The target is a bacterial DUF5615 domain-containing protein.

Target sequence: MLSLYFDEDSMDQALIIALRARGVDVISAADAEMLGVSDLEQLDYAKSQKRVLFSFNRRDFYRLHGQYLAKGKSHQGIILAKQQRYSIGQQLRQVLEVLNSKSEATMINNIVFLS

Starting binder: QENEMILRAMFKKLMSFTAEQAKEFDFDYFEEFLDEFEDEFTEEQKKLRKKLAKEYREKVKKYNQ

In silico complex, binder last:
Amino acid sequence: MLSLYFDEDSMDQALIIALRARGVDVISAADAEMLGVSDLEQLDYAKSQKRVLFSFNRRDFYRLHGQYLAKGKSHQGIILAKQQRYSIGQQLRQVLEVLNSKSEATMINNIVFLS
Amino acid sequence: QENEMILRAMFKKLMSFTAEQAKEFDFDYFEEFLDEFEDEFTEEQKKLRKKLAKEYREKVKKYNQ
């Protein structure tokens, strides 16, 4: 099962707790002591930990993903979601569907847009 | 200029998809995502996006011929 990294802007504690209760290996920017670190540094950190990055910051990580593709730079995968649209239960289900359908290999250099 | 680079890189990857990868990719949802950010595109970048999207949709149609 894929491991997750939640960036600083996306540390939804209720969602993180729910994922952990389902046995998902999740760390946040707070857990990793990455608060105040740039989005680029967080993405590279997530790669160093072999973790897929989860974020509500759709614009910034979409741009980083495109920049990485253009430059031939690698990342461990990105999941983007909308923060204000869904209940925790809906978000949990969507994230679990990705984790159940995607492997580490298929997520490398890929981006998944939820909802 | 950055948006052009990003659009070209994203669509280059999409154009490399196999038929099975294309079936699993929700291109309509990707288009809705891009709509959220099109106010940051120049008119040239909007035109580029439309051209690339048309090319991708035509490629996907050929998988089913």

All structures and effects on binding described here are computed predictions, not measurements.

## Variant 1

Q: Binder Glu36 forms salt bridges with target Arg58 and Lys82. True or false: Glu36Tyr strengthens predicted binding.

A: False; predicted binding gets weaker. The binder has no reliable placement, probably because neutral tyrosine cannot replace an acid beside two positive charges.

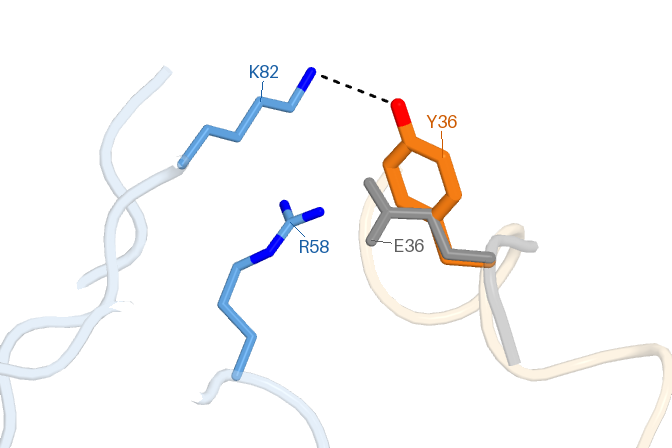
Glu36Tyr beside target Arg58 and Lys82, with the old side chain gray, the new one orange and target residues blue. Only one of the repeated predictions is pictured each time, with dashes for its possible hydrogen bonds; the discussion ignores those that don't recur across predictions.

## Variant 2

Q: Binder Gln1 sits in a loop without lasting target contact. Say we introduce Gln1Ser: gain, loss, or no real change in predicted binding?

A: A large predicted gain, making this the best design so far. Ser1 makes no lasting contact either. Elsewhere, binder Phe30 gains target Tyr62, while binder Phe37 leaves target Arg58. These contacts do not readily explain the gain.

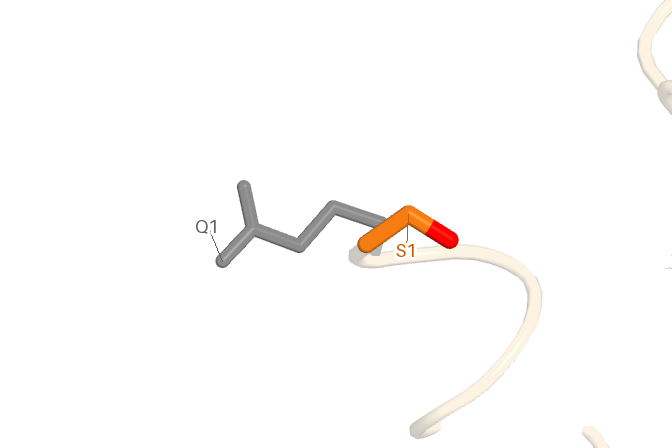
Gln1Ser, with no target residue near enough to draw.

## Variant 3

Q: Binder Met5, in helix 1, rests on target Ala70, and binder Glu36, in helix 3, pairs with target Arg58 and Lys82. Is Met5Ile/Glu36Asn better, worse, or the same as the best design so far?

A: Far worse for predicted binding. Ile5 only grazes target Ala70, and Asn36 scarcely reaches target Arg58 and Arg59. New contacts from binder Asn3 to target Arg63 and binder Glu40 to target Arg59 do not compensate. The lost salt bridges and looser packing may both contribute.

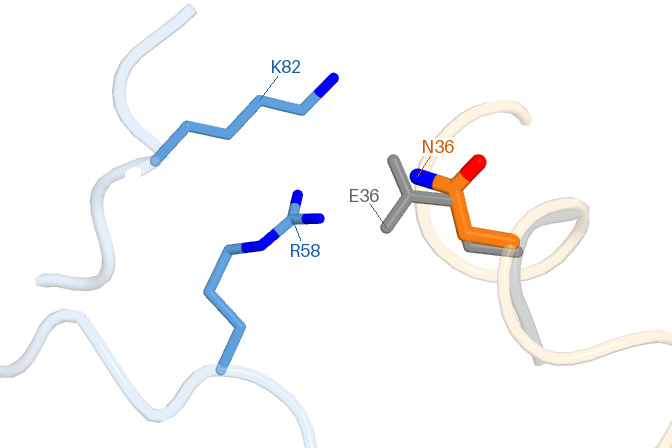
Glu36Asn with target Arg58 and Lys82.

## Variant 4

Q: Binder Phe33 lies against target Arg58, Tyr62 and Phe113, a turn from the salt bridges of binder Glu36. What does Phe33Trp/Glu36Trp do to the strength of the complex?

A: It greatly weakens the modelled complex, leaving its arrangement uncertain. Two bulky rings may crowd the site, and a charge is also lost.

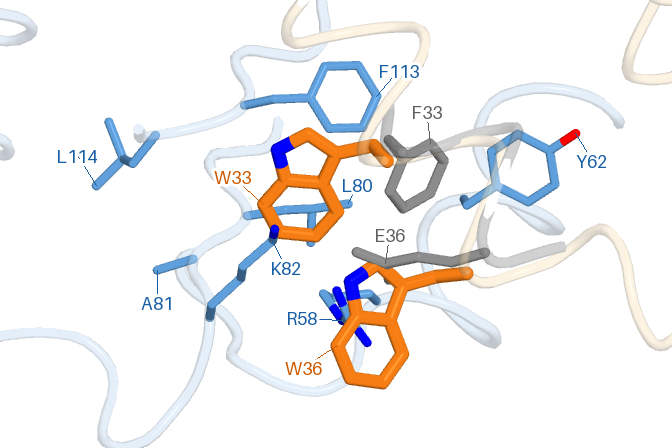
Phe33Trp/Glu36Trp among target residues including Arg58, Tyr62, Lys82 and Phe113.

## Variant 5

Q: Binder Lys13 touches target Leu69, while binder Glu36 bridges target Arg58 and Lys82. True or false: Lys13Glu/Glu36Arg strengthens predicted binding.

A: False; predicted binding is far weaker, with no dependable docking. The target's positive pair plausibly repels Arg36, though either charge reversal could be responsible.

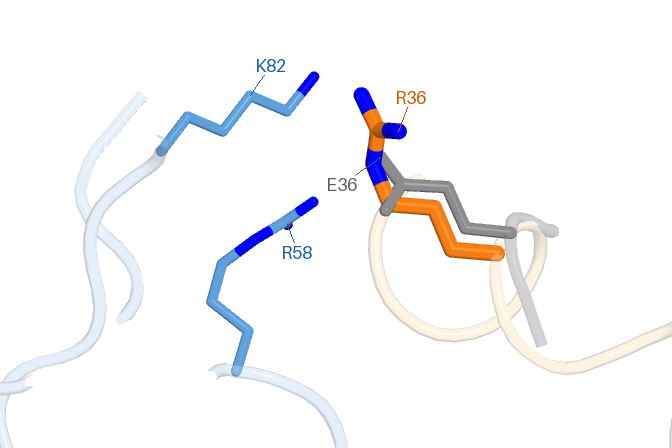
Glu36Arg, overlaid on the earlier design's pose, with target Arg58 and Lys82.

## Variant 6

Q: Binder Met5 contacts target Ala70, and binder Met10 contacts target Tyr62 and His65. Say we introduce Met5Ser/Met10Trp: gain, loss, or no real change?

A: A large predicted loss, and no clear binding position emerges. Serine may be too short or tryptophan too bulky, but their effects cannot be separated.

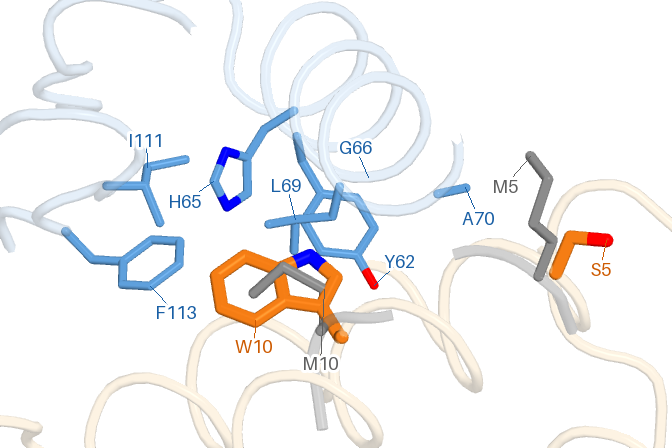
Met5Ser/Met10Trp near target residues including Tyr62, His65 and Ala70.

## Variant 7

Q: Met5Gln alters only the binder side chain resting on target Ala70. Is this variant better, worse, or the same as the best design so far?

A: Far worse for expected binding. Gln5 merely brushes target Ala70, and binder Phe30 loses target Tyr62. Glutamine is about as long as methionine, but its polar amide probably suits alanine's methyl group less well.

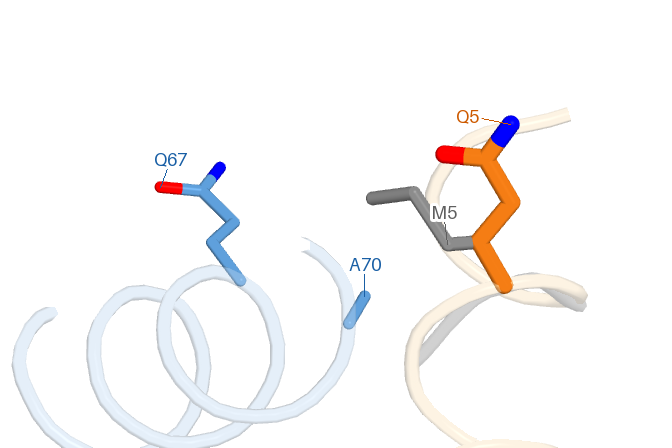
Met5Gln with target Gln67 and Ala70.

## Variant 8

Q: Binder Glu2, early in helix 1, hydrogen-bonds to target Gln67. What does Glu2Tyr do to the strength of the complex?

A: It sharply weakens predicted binding, and the binder cannot be placed with confidence. The ring likely disrupts that hydrogen bond, and it removes a negative charge near target Arg63.

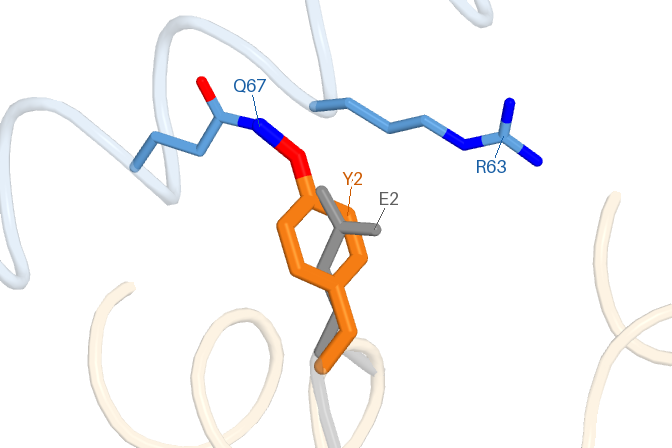
Glu2Tyr with target Arg63 and Gln67.

## Variant 9

Q: Binder Glu2 hydrogen-bonds to target Gln67, and binder Phe30 meets target Tyr62 and Phe113. True or false: Glu2Asn/Phe30Val strengthens predicted binding.

A: False; computed binding gets much weaker, without a trustworthy pose. Losing the glutamate could explain both this and Glu2Tyr, although Val30 may contribute.

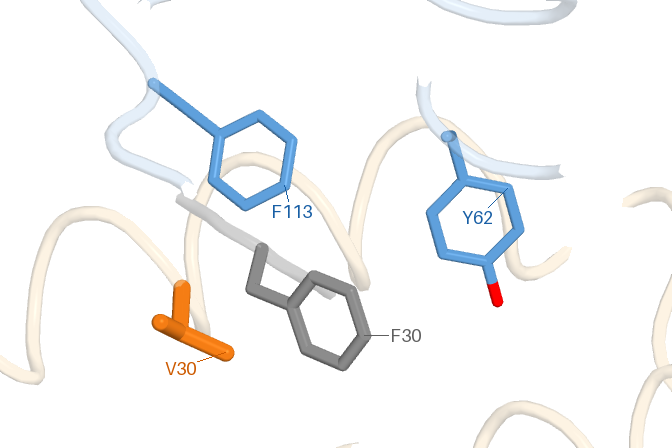
Phe30Val with target Tyr62 and Phe113.

## Variant 10

Q: Binder Met10, in helix 1, leans on target Tyr62 and His65. Say we introduce Met10Leu: gain, loss, or no real change?

A: A large predicted loss. Leu10 keeps target Tyr62 but loses His65. Binder Phe30 also leaves target Tyr62, while binder Phe33 gains target Leu80. Leucine's particular shape may disturb the surrounding packing.

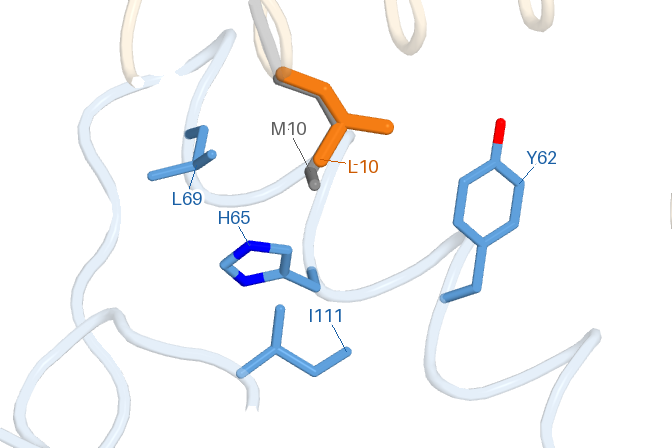
Met10Leu with target Tyr62, His65, Leu69 and Ile111.

## Variant 11

Q: Binder Ile6 nestles against target Tyr62, Arg63, Gly66 and Gln67. Is Ile6Leu better, worse, or the same as the best design so far?

A: Far worse for predicted binding, with no well-defined placement. Leucine is the same size but branches farther from the backbone, so the hollow over target Gly66 seems sensitive to shape.

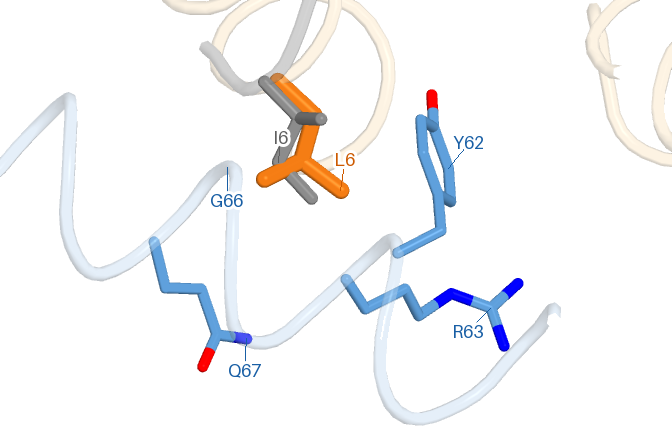
Ile6Leu with target Tyr62, Arg63, Gly66 and Gln67.

## Variant 12

Q: Binder Phe33 fits among target Arg58, Tyr62 and Phe113. What does Phe33Tyr do to the strength of the complex?

A: It greatly weakens the predicted complex, whose geometry becomes unreliable. The added hydroxyl may lack room, or be buried without a hydrogen-bond partner.

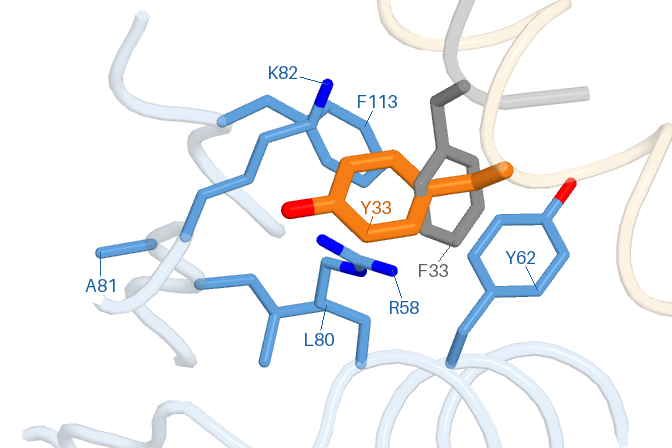
Phe33Tyr among target residues including Arg58, Tyr62, Leu80 and Phe113.

## Variant 13

Q: Binder Met5 covers target Ala70, and binder Ile6 covers target Tyr62, Arg63, Gly66 and Gln67. True or false: Met5Thr/Ile6Asp strengthens predicted binding.

A: False; predicted binding falls steeply, and no convincing pose remains. Both substitutions remove nonpolar surface, and burying aspartate's charge is probably costly.

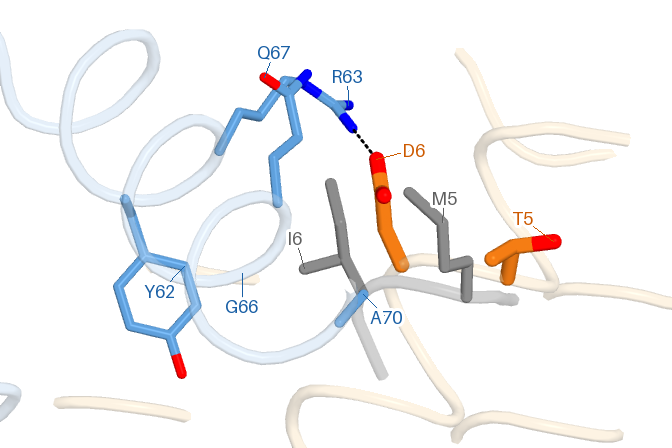
Met5Thr/Ile6Asp with target Tyr62, Arg63, Gly66, Gln67 and Ala70.

## Variant 14

Q: Binder Tyr29, in helix 3, lies along target Phe113, Leu114 and Ser115, hydrogen-bonding to the Leu114 backbone. Say we introduce Tyr29Lys: gain, loss, or no real change?

A: A large predicted gain, and this becomes the best design so far. Lys29 contacts target Phe113 and Ser115 and hydrogen-bonds to the latter. Binder Glu2 gains a salt bridge to target Arg63 as binder Glu40 loses one. Binder Glu24 adds a backbone hydrogen bond with target Lys102, while binder Ala9 leaves target Leu69. Flexible lysine may let the whole binder settle more favorably.

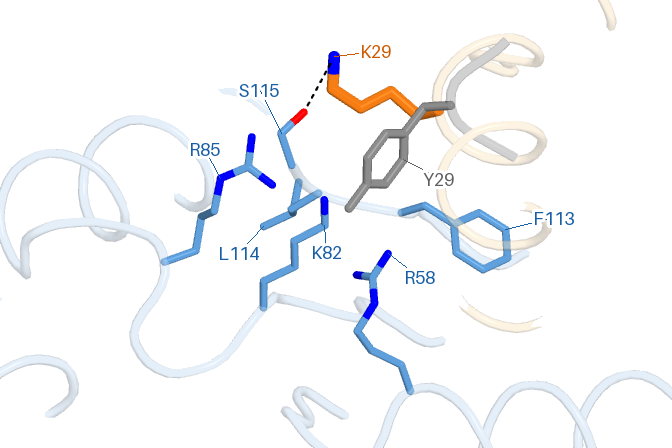
Tyr29Lys near target residues including Phe113, Leu114 and Ser115.

## Variant 15

Q: Binder Met10 now rests on target Tyr62, and binder Phe37 on target Arg59. Is Met10Val/Phe37Ile better, worse, or the same as the best design so far?

A: Better for predicted binding, so both substitutions are kept. Val10 only skims target Tyr62, His65, Gly66 and Leu69, while Ile37 packs against target Tyr62. Binder Lys29 gains target Leu114, though binder Phe25 leaves target Phe113. The smaller pair may fit better around Tyr62, but neither earns the credit alone.

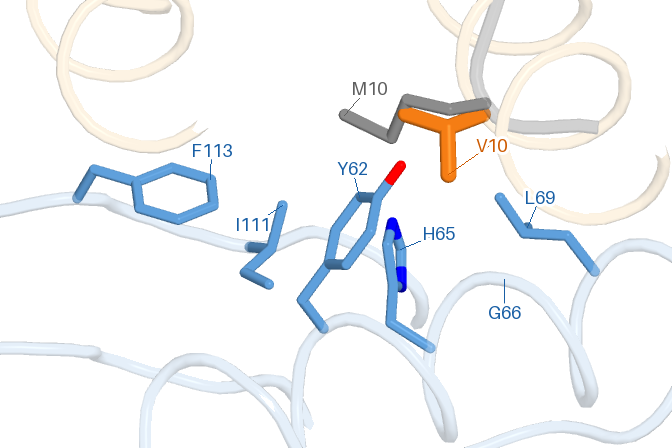
Met10Val near target residues including Tyr62, His65, Gly66 and Leu69.

## Variant 16

Q: Binder Phe30 touches target Tyr62 and Phe113. What does Phe30Ala do to the strength of the complex?

A: Nothing notable in the prediction, so Phe30 stays. Ala30 still reaches target Phe113. The ring may be dispensable because other binder residues also cover target Tyr62.

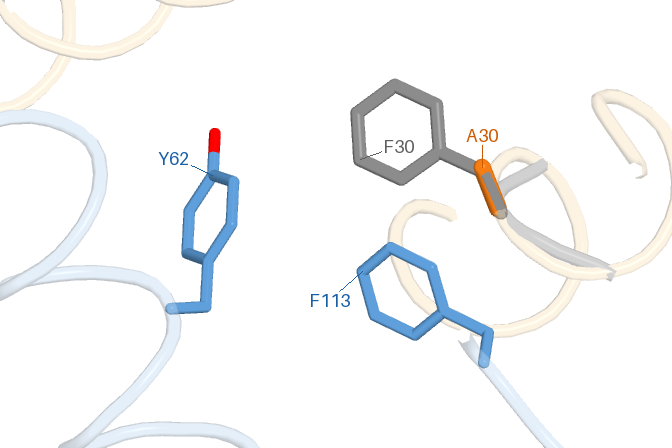
Phe30Ala with target Tyr62 and Phe113.

## Variant 17

Q: Binder Phe33 contacts target Arg58, Arg59, Tyr62 and Phe113, and binder Glu40 forms a salt bridge with target Arg59. True or false: Phe33Met/Glu40Asp strengthens predicted binding.

A: False; predicted binding is essentially unchanged, and neither substitution is kept. Met33 retains target Arg58, Tyr62 and Phe113, and Asp40 preserves the salt bridge. Added contacts, including hydrogen bonds from binder Lys13 and Asp26 to target Asn110 and Ser115 respectively, bring no net benefit. Both replacements likely preserve the chemistry that matters.

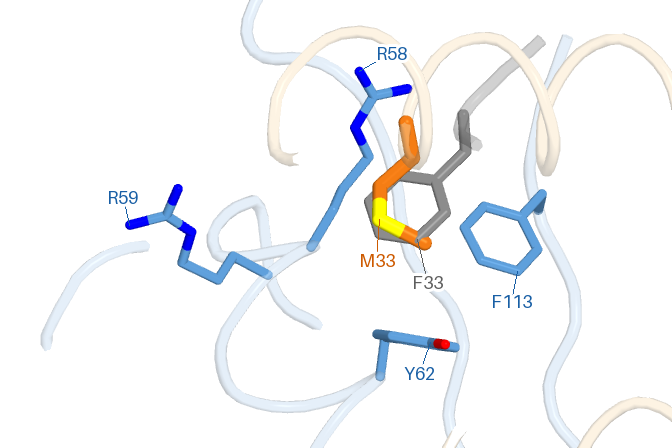
Phe33Met with target Arg58, Arg59, Tyr62 and Phe113.

## What the predictions favor

The overall best design is variant 15, which carries Gln1Ser/Met10Val/Tyr29Lys/Phe37Ile and is predicted to bind far better than the start.

Final binder: SENEMILRAVFKKLMSFTAEQAKEFDFDKFEEFLDEIEDEFTEEQKKLRKKLAKEYREKVKKYNQ

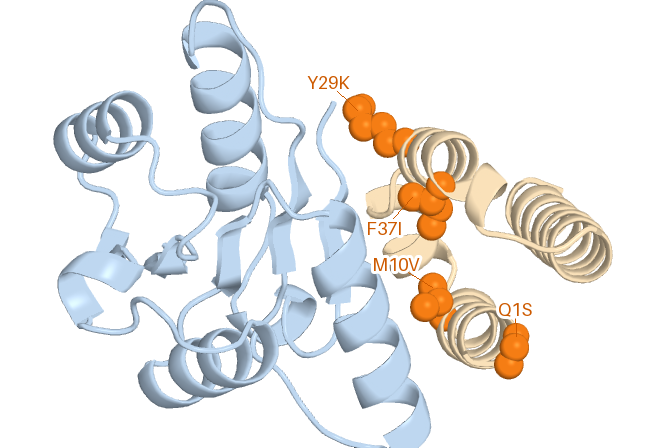
The final complex, with the target pale blue, the binder pale orange and side chains that differ from the start as orange spheres.

The predictions favor a closely fitted nonpolar core around target Tyr62 and Phe113. In binder helix 1, that means isoleucine at 6, with methionine at 5 reaching target Ala70. In helix 3, it means phenylalanine at 33, though methionine is tolerated alongside Asp40, and position 30 can be as small as alanine. Binder Val10 and Ile37 are favored as a pair.

Around that core, the predictions favor acids facing the target's positive charges: binder Glu2 for Arg63, Glu36 for Arg58 and Lys82, and an acid at 40 for Arg59. Lysine is preferred to tyrosine at binder position 29, and serine to glutamine at 1, the latter for unclear reasons.

In the binder, the predictions argue against removing the acids at 2 or 36, putting polar groups at 5 or 33, and assuming that a mild-looking substitution, such as leucine at 6 or 10, is harmless.